Client: The target is an SKP1 component POZ domain-containing protein from a marine sediment metagenome: MDVNIEEREDVIVATINGVVYELSREITGGQFMELRKKAIRPVITEDESQTGRLEIDSIEFDFWNLLFRLRSPEMTREELLALPRVAYHSLTLLAGKMDNDEAQGVADFLRDNSSIFQVSLSTLEPSLDSPLATSEAVSE

The starting design is a 65-residue minibinder: SEELERELRRLYELAEEAVERSERLFDRARREGSVRTKRLANQAEGEYKVYMEQAERVLWRLANQ

How does it sit?

Consultant: All structures and outcomes here are computed, not measured. Two binder helices lie across the target. The binder's Y12, M52, L59 and W60 cover a largely nonpolar surface around target V86, L93 and L94. Its E16, K38 and E45 form salt bridges with target R85, E55 and R41 respectively, while its Y48 hydrogen bonds to target D62.

Client: What does Y48A+E56D+A63G do in helix 2?

Consultant: It ranks far worse, and the variant cannot be placed reliably. Originally, Y48 meets target I59 and D62, E56 touches target L93, and A63 touches target I5. Every side chain shrinks, and aspartate and glycine may weaken the helix, but no single mutation can be blamed.

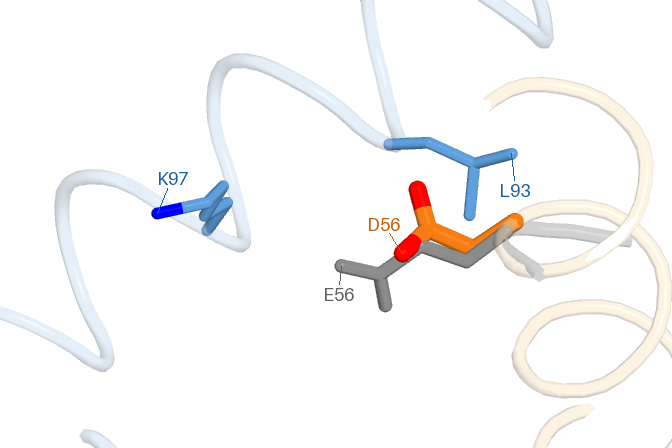
E56D near target L93 and K97, with the variant overlaid on the earlier pose, the old side chain gray, the new orange and target residues blue. Only one of the repeated predictions is pictured each time, with dashes for its possible hydrogen bonds; a bond that most other predictions lack is treated as absent in the text.

Client: And E16D, in helix 1?

Consultant: It scores above the start and becomes the baseline. Aspartate keeps the salt bridge to target R85 and the hydrogen bond to target H89, while binder Y12 gains contact with R85. The shorter acid may fit this basic patch more neatly.

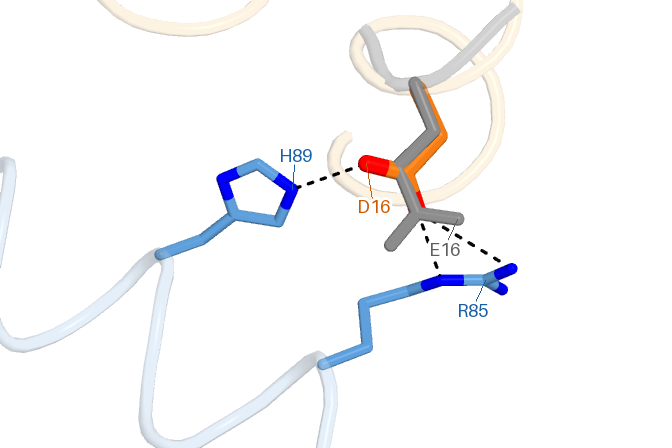
E16D beside target R85 and H89.

Client: How about K38Y, in helix 2?

Consultant: It is predicted to bind better and is carried forward. Lysine touches target I44 and forms a salt bridge with target E55. Tyrosine keeps the first contact, hydrogen bonds to E55 and also reaches target V43. Its ring probably covers this nonpolar loop better while its hydroxyl satisfies the acid.

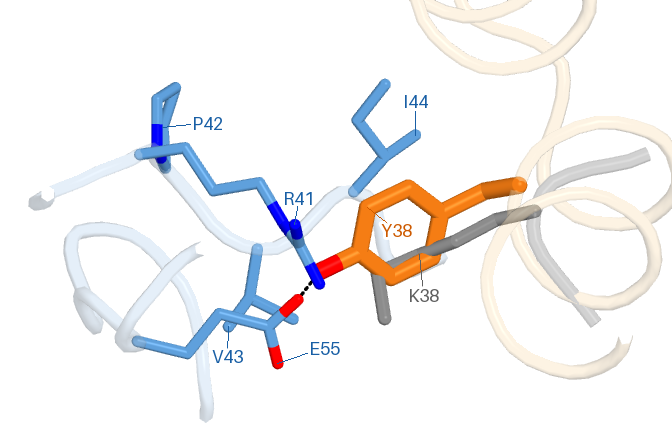
K38Y among target R41, P42, V43, I44 and E55.

Client: What about R9Y, in helix 1?

Consultant: It ranks level with the baseline and is not kept. Arginine only grazes target M1 and V86, whereas tyrosine rests against both, yet the added contact brings no clear benefit.

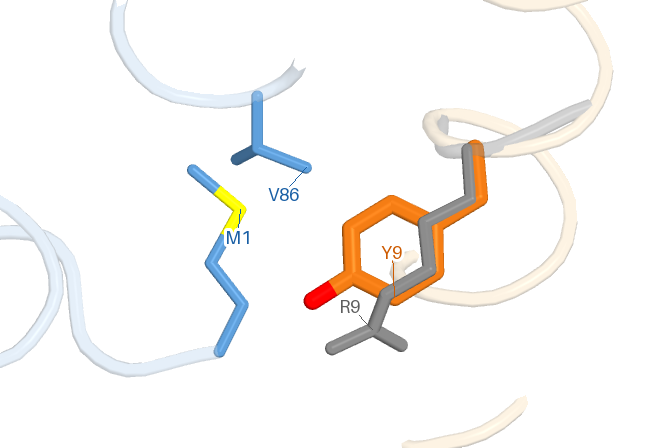
R9Y beside target M1 and V86.

Client: How does Y12A+M52R+E56L fare?

Consultant: It scores far below the baseline. In helix 1, alanine loses Y12's hydrogen bonds to target S90 and its contacts with target H89 and L93. In helix 2, R52 gives up methionine's contact with H89 and gains a salt bridge to target D62, while L56 still touches L93. Removing a ring and adding charge beside a nonpolar surface could both hurt, but their effects are not separated.

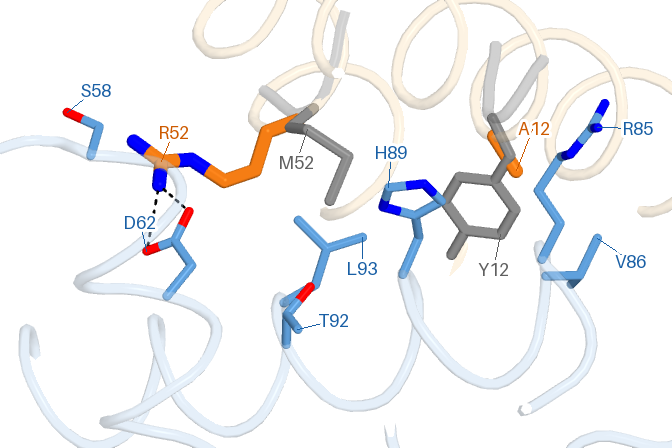
Y12A+M52R with target S58, D62, R85, V86, H89, T92 and L93.

Client: And R9N?

Consultant: It is predicted to be harmless, and the baseline stays. Asparagine loses the faint contact with target M1 and still brushes target V86, suggesting that arginine's charge contributes little here.

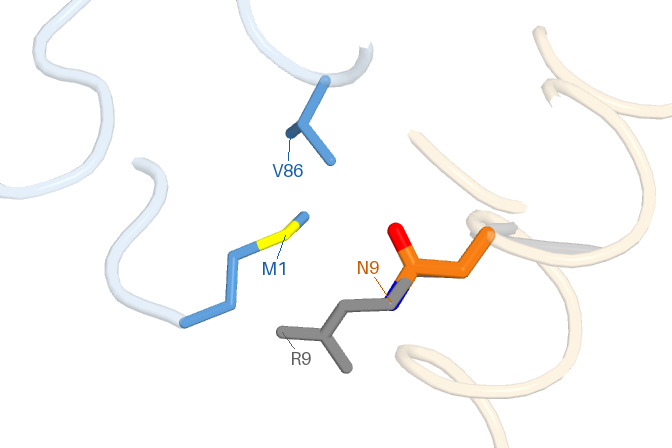
R9N near target M1 and V86.

Client: What happens with V35T, in helix 2?

Consultant: The ranking hardly moves, so valine stays. Threonine, similar in shape but polar, keeps contact with target T45 and E46 and loses target I44. Elsewhere, binder E13 gains a salt bridge to target R85, without a net advantage.

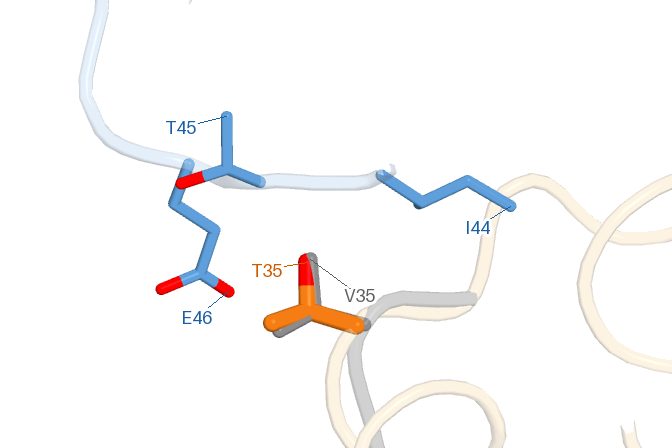
V35T beside target I44, T45 and E46.

Client: And A55P+L59F+L62V, all in helix 2?

Consultant: That variant ranks far worse. Position 55 trades a glancing contact with target L93 for one with target H89. F59 keeps leucine's partners and adds target M1, and V62 rests on target V3. However, binder E5 and L8 no longer lie against M1, and binder Y12 loses its bond to the backbone of target S90. Proline may distort the helix, or phenylalanine may crowd the site.

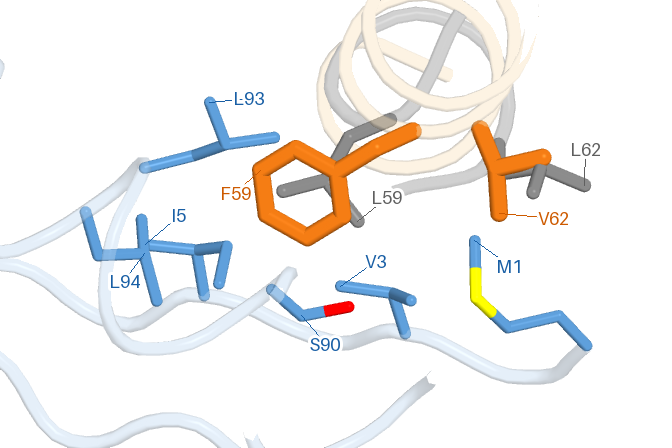
L59F+L62V among target M1, V3, I5, S90, L93 and L94.

Client: What does W60F do, late in helix 2?

Consultant: It scores alongside the baseline and is not adopted. Phenylalanine retains tryptophan's contacts with target I5, L94 and K97 but loses target E7, so the smaller ring appears sufficient.

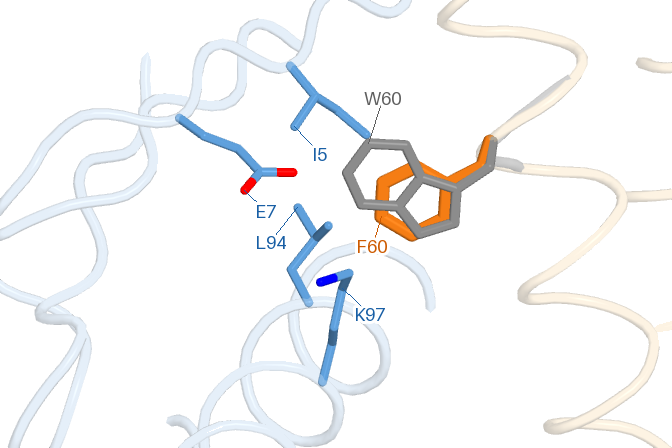
W60F with target I5, E7, L94 and K97.

Client: How about R9E+Y38P+W60A?

Consultant: The combination is predicted to be very harmful. E9 only skims target V86. P38 keeps target I44 but loses target V43 and the hydrogen bond to target E55, and A60 loses all of tryptophan's contacts. Binder V35 also loses target I44 and T45, which could reflect proline disturbing helix 2, though the cost may be shared.

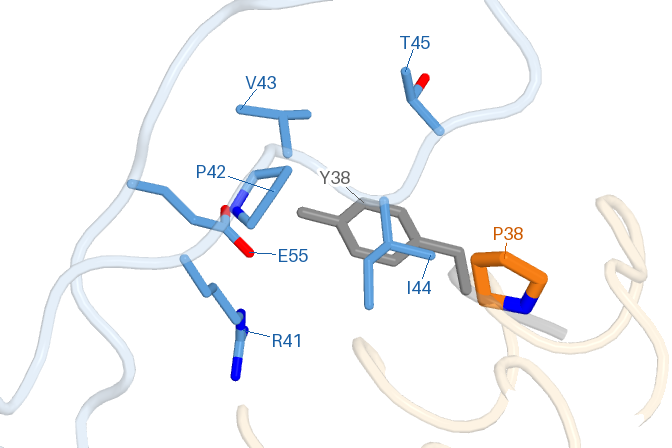
Y38P among target R41, P42, V43, I44, T45 and E55.

Client: And Y12Q+Y48A+W60V?

Consultant: It scores far below the baseline, with no dependable placement from which to read new contacts. It removes the rings that meet target H89, I59 and L94 respectively. Losing so much aromatic surface at once is a plausible cause.

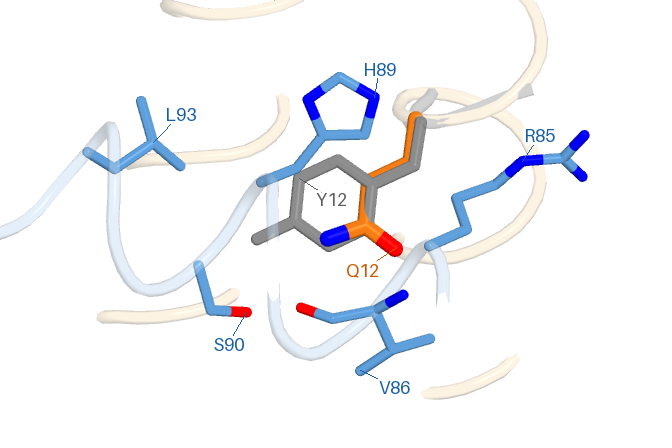
Y12Q, with the variant overlaid on the earlier pose, near target R85, V86, H89, S90 and L93.

Client: What about E5D, early in helix 1?

Consultant: It is predicted to be neutral, and glutamate stays. Both acids touch target M1 and hydrogen bond to its backbone, so either length seems to serve.

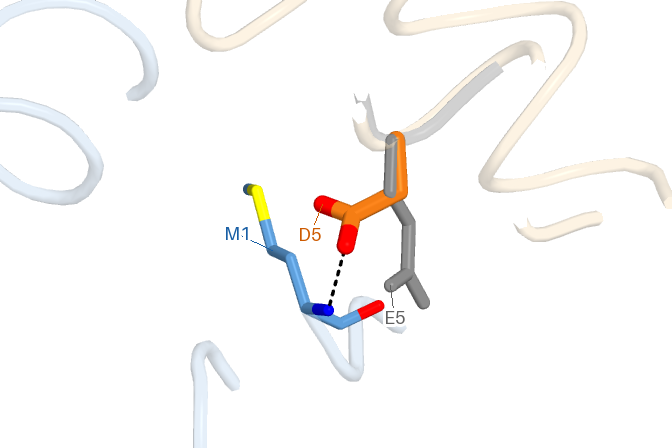
E5D beside target M1.

Client: How does K49Y fare, in helix 2?

Consultant: It ranks worse than the baseline. Lysine simply leans on target S58, while tyrosine hydrogen bonds to target D62 and the backbone of target S58 and I59. But binder Y48 loses its bond to D62, and binder E45 loses its bond to the S58 backbone. The new ring seems to compete with its neighbors for the same partners.

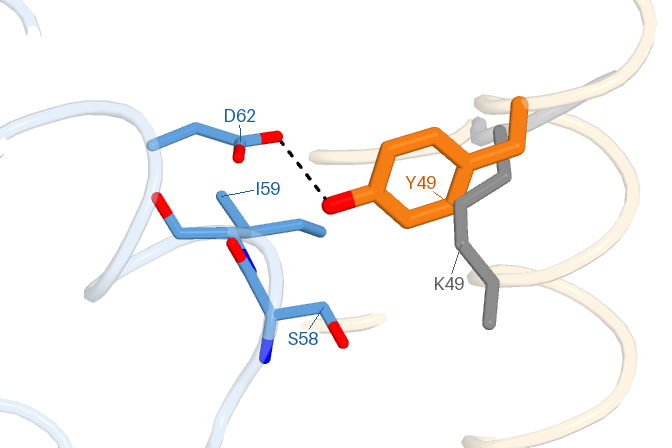
K49Y with target S58, I59 and D62.

Client: And R9Y+A15I+W60L?

Consultant: This variant is predicted to bind better and becomes the baseline. Y9 lies against target M1 and V86 and hydrogen bonds to the M1 backbone. In helix 1, I15 brushes target H89, where alanine has no lasting contact. L60 keeps only target K97 among tryptophan's partners. Binder M52, A55 and E56 gain contacts with target T92, L93 and K97 respectively, though some others fade, including binder Y12's with target R85. Since R9Y alone is neutral, the gain presumably needs one or both accompanying mutations.

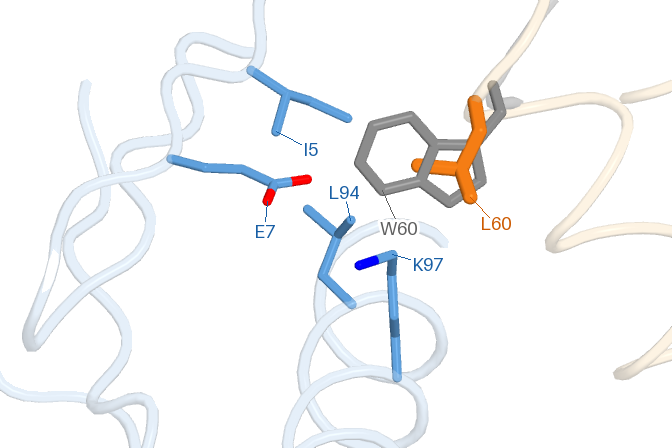
W60L near target I5, E7, L94 and K97.

Client: What does L8V do, in helix 1?

Consultant: It ranks about even, so leucine remains. The shorter valine scarcely reaches target M1, suggesting that leucine's closer contact matters little.

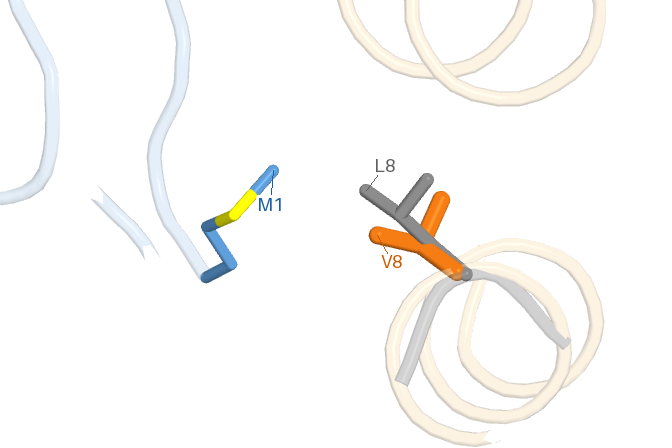
L8V beside target M1.

Client: And N42A, in helix 2?

Consultant: It is predicted to be harmless but is not kept. Alanine loses the hydrogen bond to target R41. Binder E45 regains one to target S58, which may compensate, although it also sits near the like-charged target E55.

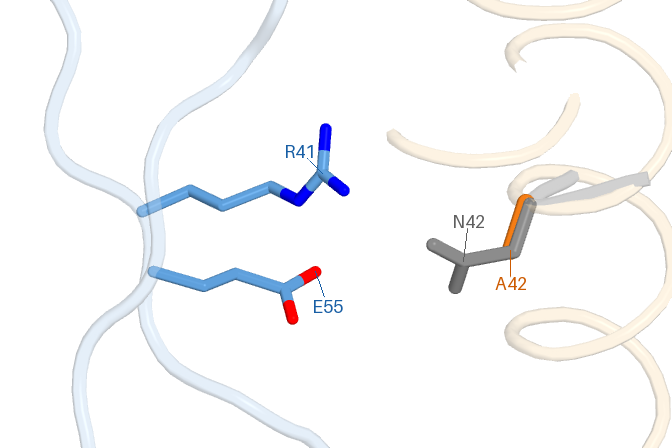
N42A near target R41 and E55.

Client: Which design is best overall?

Consultant: The one carrying R9Y+A15I+E16D+K38Y+W60L, which ranks far better than the start and has a confidently predicted interface: SEELERELYRLYELIDEAVERSERLFDRARREGSVRTYRLANQAEGEYKVYMEQAERVLLRLANQ

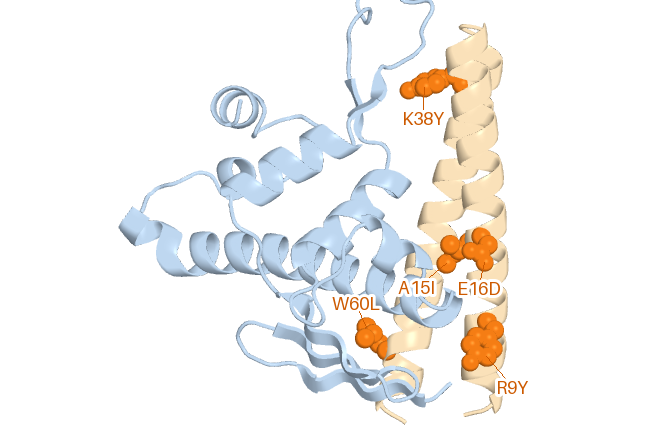
The final complex, with the target pale blue, the binder pale orange and side chains that differ from the start as orange spheres.

Client: What does this target want from a binder?

Consultant: The predictions most clearly favor a short acid at binder position 16, facing target R85 and H89, and tyrosine at 38, spanning target V43, I44 and E55. Evidence from combined mutations also supports keeping binder Y12 by target S90, Y48 by target D62, and nonpolar M52 and L59 over target L93. Position 60 accepts tryptophan or phenylalanine, and leucine does well there alongside Y9 and I15. Binder positions 5, 8, 35 and 42 tolerate modest changes.

The predictions disfavor variants that put proline in helix 2 or strip several aromatic side chains, as well as tyrosine at 49, whose new hydrogen bonds appear to come at its neighbors' expense.